# Design review: a nanobody against a NifU domain protein

The target was a NIF system FeS cluster assembly NifU C-terminal domain-containing protein from Chloroflexota: MGDNPPEFPVQEQMEALIGQLDSYISHYHGGGVEMLSFDGHTVRVRLGGACLGCPLSPVTLHGWVEGTIHQFFPNVVVLEEK

The starting binder was a 119-residue nanobody (VHH): EVQLVESGGGVVQPGGSLRLSCAASGFKIKYGILSWVRQAPGKGPEWVSWILGLGGYAFYADSVKGRFTISRDNSKNTLYLQMNSLRPEDTALYYCATDVPLLGGFSSSSQGTLVTVSS

Co-folded model of the target and the binder:
């Protein structure tokens, strides 16, 4: 319990959330998610690795990533870059 | 088997405090997004708070902000909720949840812990 929950810019909050998603995906599935940009309204991500050897479809992984982001940032548009 | 087990609920007077615990097994909480959710009698579930397993970011519903504190201890694989200044409207079944759907969809506790705030 070393950290107070400070008010951080929305940029840093999104980076932390996507880093958490990336850590989960890379540890359990061998792929990842990368944040390419975030301007406060639109986040652009790239999903990697997981769909080549993973039983999950790219659509399913994108849906889970987007749904998780929307749980905590409901007004952000999530776009996947190829 | 992945399990989440809550404890620490009870009956308290308004203004009182309780600390809830959520012991996890079968996965490491550092890889999860961890939440406290409550369900009052006759009502739908209400998100209370969440915390990232990596780092110190914690978030709260407006109704509990300033009164409740979420925390975790990754070495004990345990999530906590410190509840202060309790009000009768905080009466609910409290349960922890994790959003790790890629582990075959497991995401929540089966039982919860009951908090009753009454005079």
């Amino acid at each position: 319990m070393g950290d107070n929950p400070p008010e951080f810019p929305v940029q840093e909050q999104m980076e932390a959330l996507i880093g958490q998603l990336d850590s989960y995906i890379s540890h359990y599935h061998g792929g990842g998610v990368e944040m390419l940009s975030f301007d406060g309204h639109t986040v652009r991500v790239r999903l990697g690795g997981a769909c080549l050897g993973c039983p999950l479809s790219p659509v399913t992984l994108h849906g889970w990533v987007e749904g998780t982001i929307h749980q905590f940032f409901p007004n952000v548009v999530v776009l996947e870059e190829k | 088997e992945v399990q989440l087990v809550e404890s620490g609920g009870g009956v308290v007077q308004p203004g009182g405090s309780l600390r809830l615990s959520c012991a996890a097994s079968g996965f490491k909480i550092k890889y999860g997004i961890l939440s406290w959710v409550r369900q009052a009698p006759g009502k739908g579930p209400e998100w209370v708070s969440w915390i990232l397993g990596l780092g110190g970011y914690a978030f709260y519903a407006d109704s509990v902000k300033g009164r409740f504190t979420i925390s975790r201890d990754n070495s004990k694989n345990t999530l906590y909720l410190q509840m202060n200044s309790l009000r009768p409207e905080d009466t609910a079944l409290y349960y922890c949840a994790t959003d790790v759907p890629l582990l075959g969809g497991f995401s929540s506790s089966s039982q919860g812990t009951l908090v009753t705030v009454s005079s």

The site was mostly helical. One stretch of the target ran from Gln13 past Ala16, Leu17 and Gln20 to the aromatic Tyr24, His27 and Tyr28. Another supplied Trp64 and Phe72, and a loop added Pro55 and Leu56.

Nothing was measured in a lab: all structures and outcomes here were computed. Each trial modified the parent, meaning the best design so far. Numbering is sequential along each chain and follows no antibody scheme.

## CDR2 and CDR3 against the helices

In trial 1, L52G with L54K was predicted to harm binding. In the parent, binder Leu52 lay against target Ala16, Leu17 and Gln20, while binder Leu54 met Gln20 through packing and a backbone hydrogen bond. The variant could not be placed reliably. Removing nonpolar cover from the helix was a plausible cause, though neither substitution was isolated.

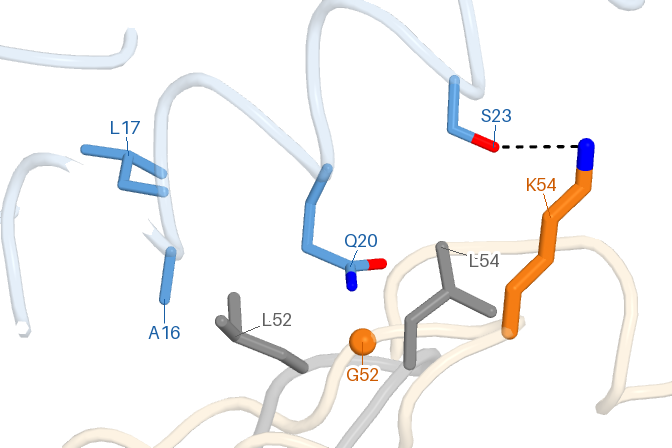
L52G and L54K near target Ala16, Leu17 and Gln20, with old side chains gray, new ones orange and target residues blue. In every panel, a dashed line is a polar contact in that particular model; some don't hold up in repeat predictions, and the text doesn't count them.

In trial 2, the F27H and L103E form was predicted to grip the target about as tightly as the parent, which stayed. Binder His27 packed against target Tyr24 and Tyr28 and hydrogen-bonded to the latter, which phenylalanine had only grazed. Binder Glu103 gave up leucine's contact with target Tyr24, so gains and losses may have cancelled.

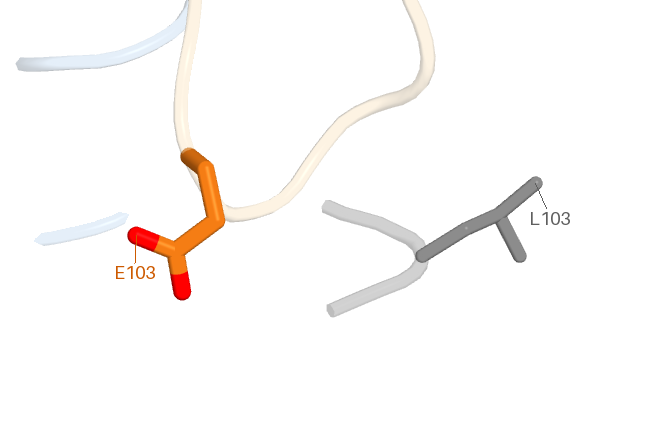
L103E, with the old binder laid onto the new pose and no target residue close enough to draw.

In trial 3, the P101G and L102P form was predicted to perform far better than the parent, and both substitutions were carried forward. Binder Gly101 only brushed target Trp64, where proline had packed. Binder Pro102 kept leucine's contacts with target Tyr24, Leu56 and Trp64 and exchanged His29 for Ile25, while binder Leu103 reached target Pro55. A flexible glycine followed by a rigid ring may have seated CDR3 better in this hydrophobic patch.

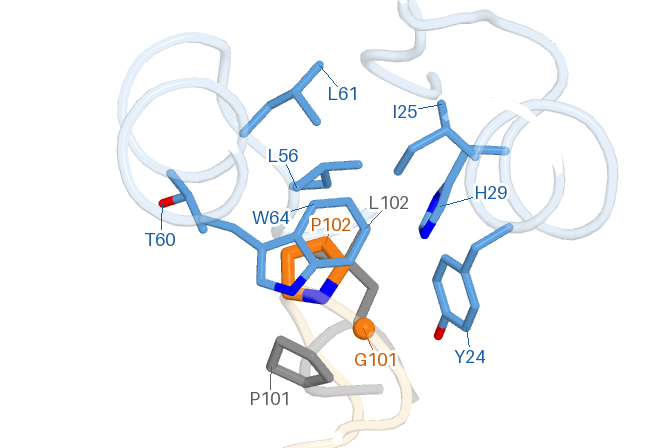
P101G and L102P among target Tyr24, Ile25, His29, Leu56 and Trp64.

In trial 4, Y57I with G101V brought a large loss in computed affinity. Binder Ile57 kept target Ala16 but traded Gln13 for Phe8. Binder Val101 made no more contact than glycine, and its neighbours Pro102 and Leu103 lost target Ile25 and Pro55 respectively, suggesting that the loop had been unseated.

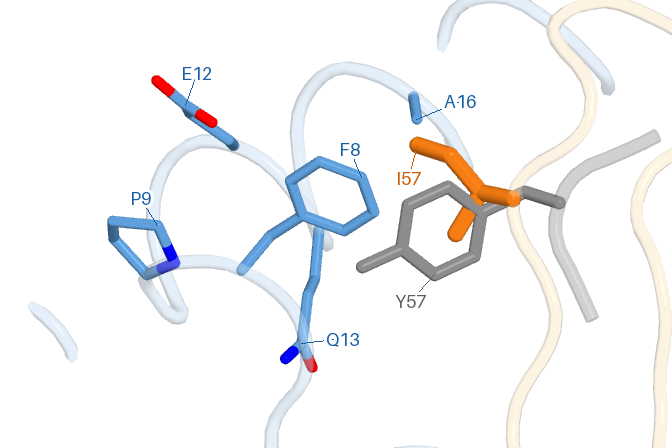
Y57I beside target Phe8, Gln13 and Ala16.

## The aromatic patch and its flanks

In trial 5, Y31N with F59Y was predicted to be very harmful to binding. Binder Tyr31 had rested on target Ser23, Tyr24, His27 and Tyr28 and hydrogen-bonded to His27, whereas binder Phe59 had only skimmed target Gln13. No dependable pose emerged. Losing the broad ring at position 31 seemed the likelier cause, but the pairing left that open.

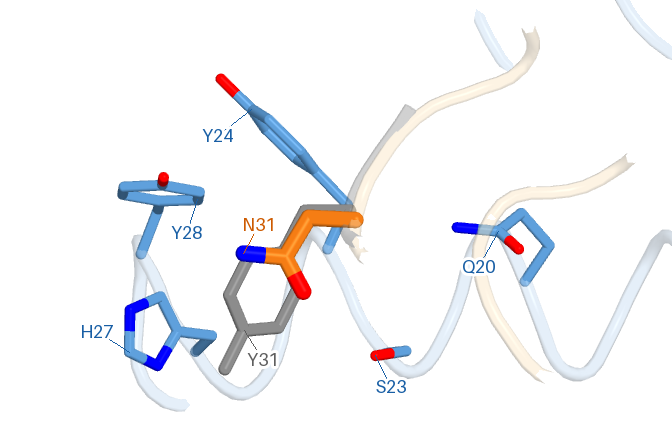
Y31N laid onto the parent's pose, near target Ser23, Tyr24, His27 and Tyr28.

In trial 6, the F59L and G101K form was expected to hold the target far less tightly. Binder position 59 remained peripheral, and Lys101 found no stable partner. Binder Pro102 lost target Ile25 and Leu56, perhaps because a long, charged neighbour disturbed its hydrophobic seat.

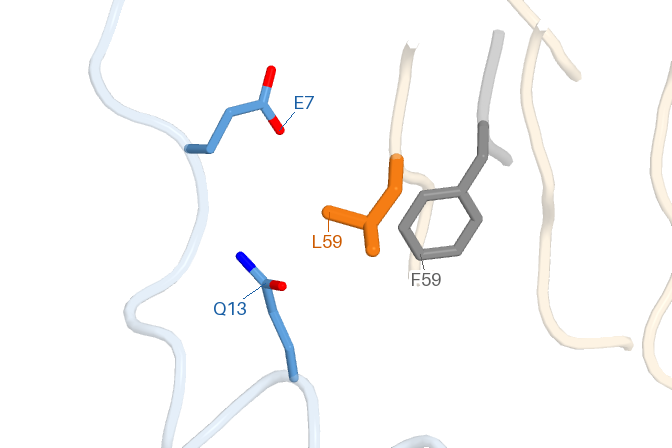
F59L beside target Glu7 and Gln13.

In trial 7, the Y31H and G101M form fared worse than the parent in the prediction. Binder His31 hydrogen-bonded to target Ser23 and stayed against His27 and Tyr28, but no longer covered Tyr24. Binder Met101 made only glancing contact, and Pro102 lost target Ile25 and Trp64. Valine, lysine and methionine at binder position 101 had thus each coincided with losing Ile25, suggesting that the loop's fit depended on glycine.

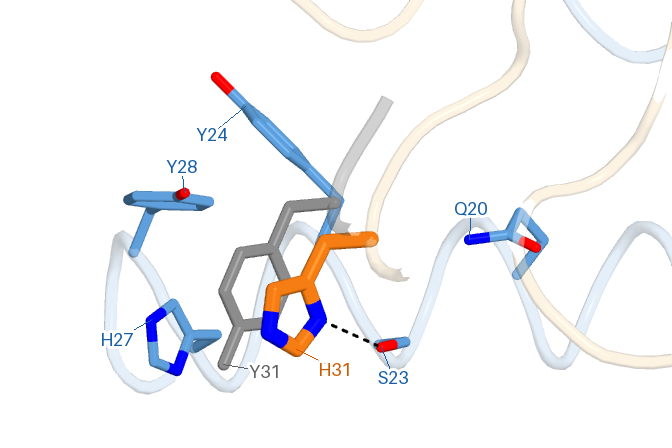
Y31H against target Ser23, Tyr24, His27 and Tyr28.

## Around target Gln20 and Tyr24

In trial 8, G53S with L54P gave a large drop in predicted affinity. Binder Ser53 preserved the backbone hydrogen bond to target Gln20, but binder Pro54 lost the one leucine had made. Proline lacks an amide hydrogen and restricts the backbone, and either property could have disrupted this turn.

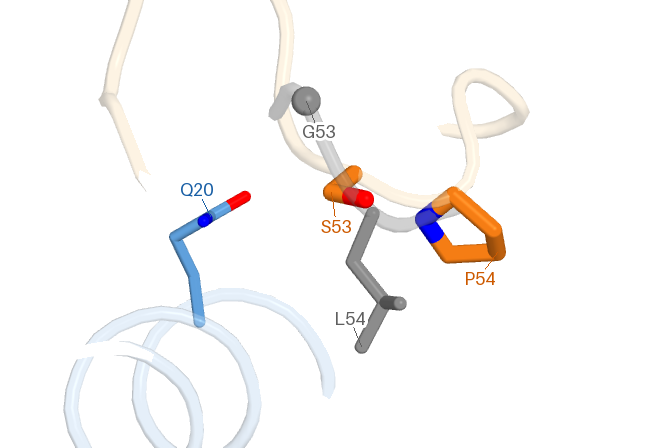
G53S and L54P at target Gln20, with the old binder laid onto the new pose.

In trial 9, V100Y with P102V was computed to damage binding severely. Binder Val100 had made a backbone hydrogen bond to target Tyr24, and binder Pro102 had nestled among target Tyr24, Ile25, Leu56 and Trp64. The variant's placement was uncertain, so crowding by tyrosine and loss of proline's rigidity both remained possible explanations.

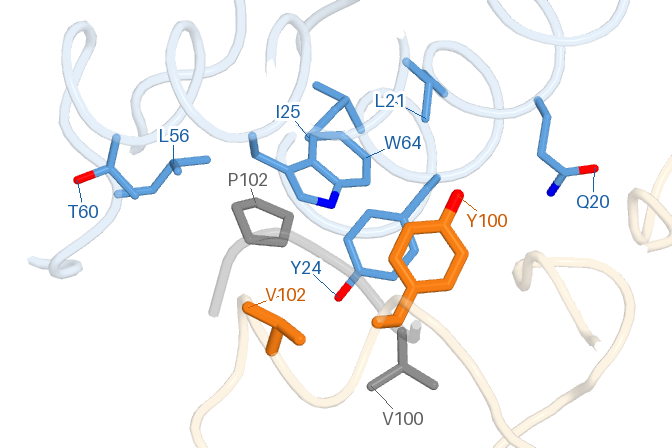
V100Y and P102V laid onto the parent's pose, near target Tyr24, Ile25, Leu56 and Trp64.

In trial 10, the Y31F and G55S form was predicted to grip more tightly, and it became the parent. Binder Phe31 retained tyrosine's packing and its backbone bond to target Gln20, but not the hydrogen bond to target His27. The ring therefore appeared to matter more than the hydroxyl. Binder Ser55 added a faint touch on target Ala16. These small differences did not clearly explain the gain.

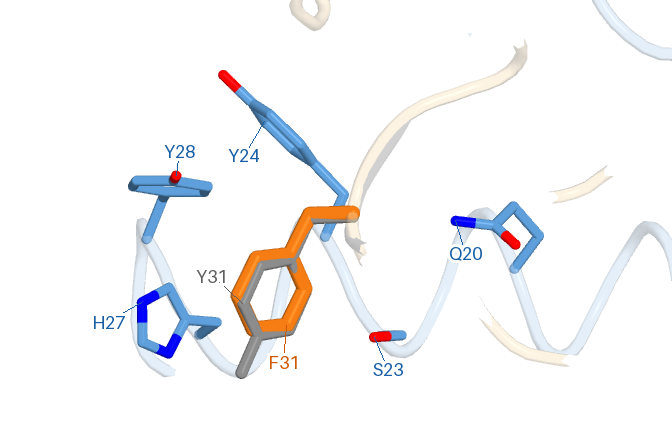
Y31F against target Gln20, Ser23, Tyr24, His27 and Tyr28.

In trial 11, the F31V and L54I form was modelled as performing far worse than the parent. Binder Val31 lost target Ser23, while binder Ile54 gained packing on target Gln20 and Ser23, and both kept their backbone bonds. A small, branched valine may have covered the aromatic patch poorly, although the contacts hardly accounted for so large a loss.

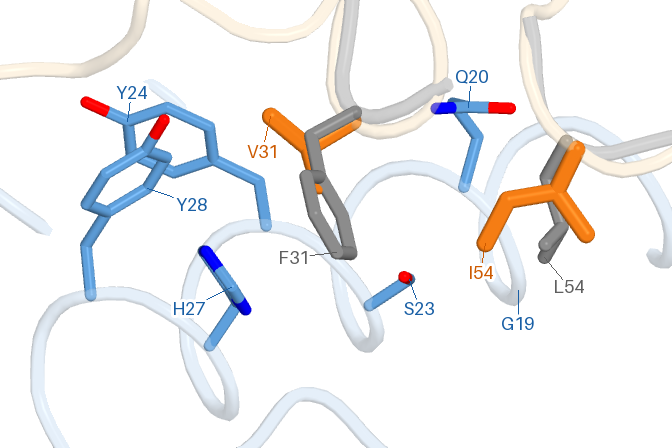
F31V and L54I near target Gln20, Ser23, Tyr24, His27 and Tyr28.

In trial 12, G32T with G53Q caused a steep fall in computed affinity. Binder Gln53 kept its backbone hydrogen bond to target Gln20, but those from binder positions 31 and 32 disappeared. Threonine branches close to the backbone and may have distorted this part of CDR1.

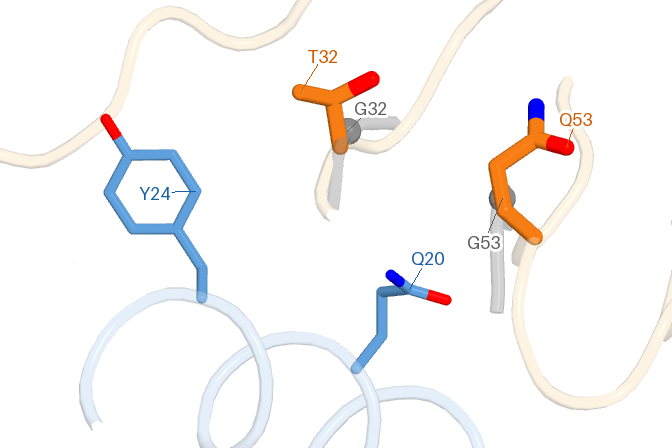
G32T and G53Q beside target Gln20 and Tyr24.

## The target's Pro55 loop and Gln20 helix

In trial 13, L54G with L103G was predicted to weaken binding. Binder Gly54 still bonded to target Gln20 through its backbone. Binder Gly103 lost leucine's packing on target Pro55 and Leu56, and binder Phe31 slipped off target Tyr24. Reduced hydrophobic contact and looser loops could both have contributed.

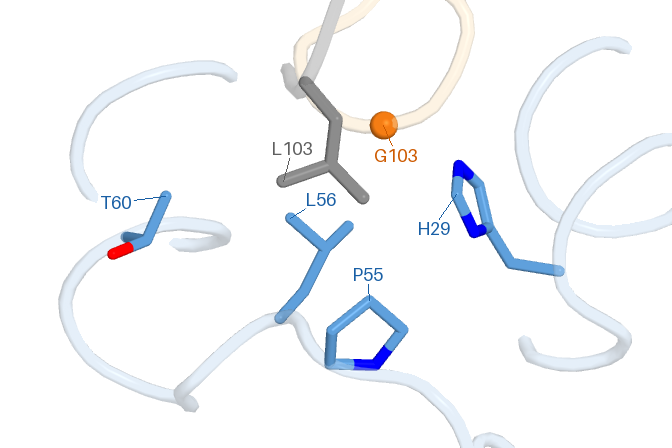
L103G near target His29, Pro55, Leu56 and Thr60.

In trial 14, the G32N and S107F form was expected to hold the target more tightly, and both substitutions were kept. Binder Asn32 made a backbone bond to target Gln20, as glycine had, and binder position 107 had no lasting contact before or after. Binder Phe31 lost target Tyr24 here too, so the contacts left the improvement unexplained.

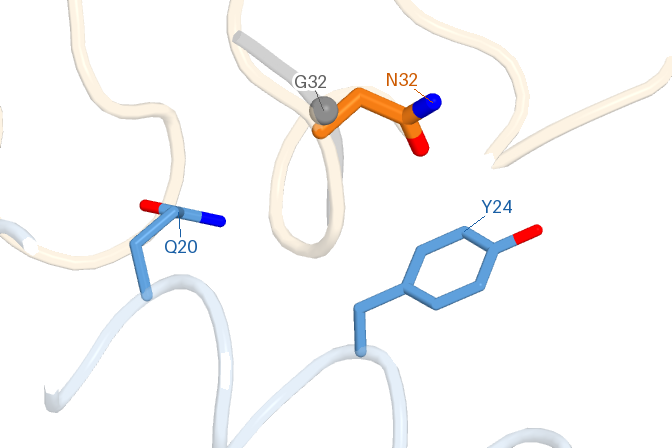
G32N beside target Gln20 and Tyr24.

In trial 15, the N32R and G53I form was predicted to perform worse than the parent. Both positions kept their backbone bonds to target Gln20. Binder Arg32 gained packing on target Tyr24, and binder Tyr57 a hydrogen bond to target Glu12. However, binder Phe31, Leu52 and Val100 lost contacts with target Tyr28, Gln20 and Tyr24 respectively, suggesting that the added bulk displaced them.

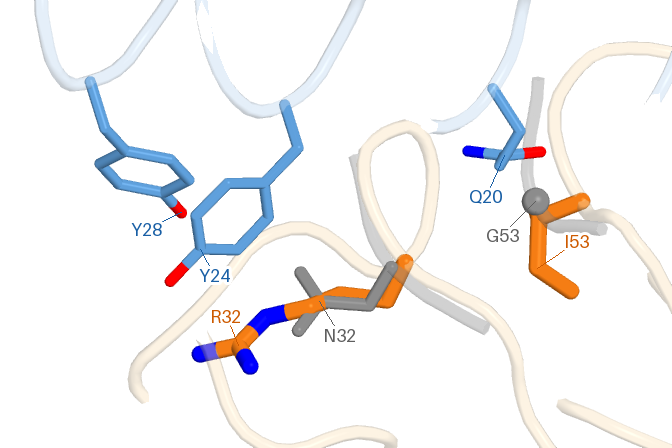
N32R and G53I near target Gln20, Tyr24 and Tyr28.

## Nonpolar surfaces at target Leu17, Leu56 and Phe72

In trial 16, F27N with L52D produced a large loss in modelled affinity. Binder Phe27 had scarcely met target Tyr28, whereas binder Leu52 had covered target Ala16, Leu17 and Gln20. As in the trial containing L52G, no reliable pose was found. Placing a charge against this largely nonpolar surface was the more plausible cause.

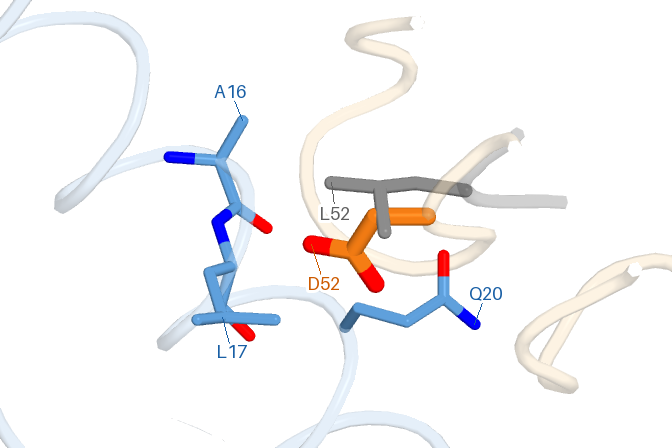
L52D laid onto the parent's pose, near target Ala16, Leu17 and Gln20.

In trial 17, W50F with L103W was predicted to be detrimental to binding. Binder Phe50 still met target Phe72, and binder Trp103 added target His29 and Thr60 to leucine's contacts with Pro55 and Leu56. The smaller ring at position 50 or the larger one at 103 may have fitted less well, but the contacts did not show it.

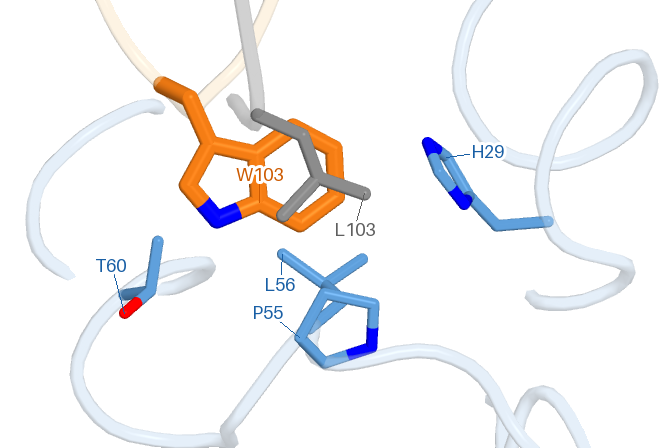
L103W against target His29, Pro55, Leu56 and Thr60.

## The whole interface

The best design came from trial 14 and carried Y31F, G32N, G55S, P101G, L102P and S107F. It was predicted to bind far better than the start, and its interface was modelled with confidence.

Its sequence was: EVQLVESGGGVVQPGGSLRLSCAASGFKIKFNILSWVRQAPGKGPEWVSWILGLSGYAFYADSVKGRFTISRDNSKNTLYLQMNSLRPEDTALYYCATDVGPLGGFFSSSQGTLVTVSS

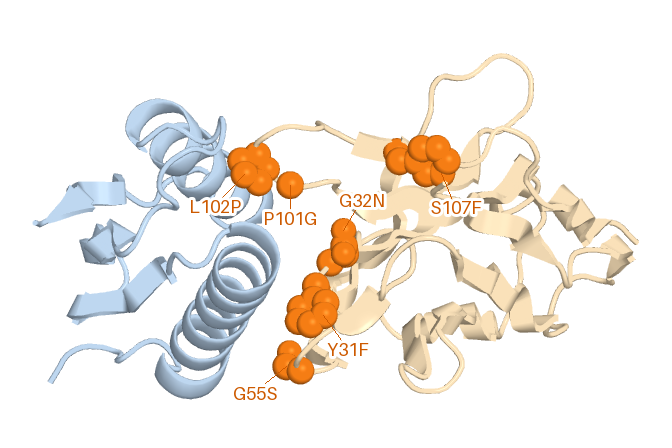
The final complex, with the target pale blue, the binder pale orange and side chains that differ from the start as orange spheres.

The predictions favored a binder that surrounded target Gln20 with backbone hydrogen bonds, from binder positions 30, 31, 32, 53 and 54, and set nonpolar side chains on either side. A six-membered aromatic ring at binder position 31 suited target His27 and Tyr28. Binder Leu52 covered target Ala16 and Leu17, binder Tyr57 lay on target Gln13 and Ala16, and binder Ile33, Trp50 and Phe59 met target Phe72. The largest gain came from binder Gly101 and Pro102 together, with the proline among target Tyr24, Ile25, Leu56 and Trp64. In that arrangement, a medium-sized leucine at binder position 103 suited the target's Pro55 loop.

The predictions disfavored binders with glycine or aspartate at 52, proline at 54, smaller residues at 31, threonine or arginine at 32, or replacements for Gly53 or either member of the Gly101 and Pro102 pair. Because every trial changed two residues, these preferences for single positions remain inferences.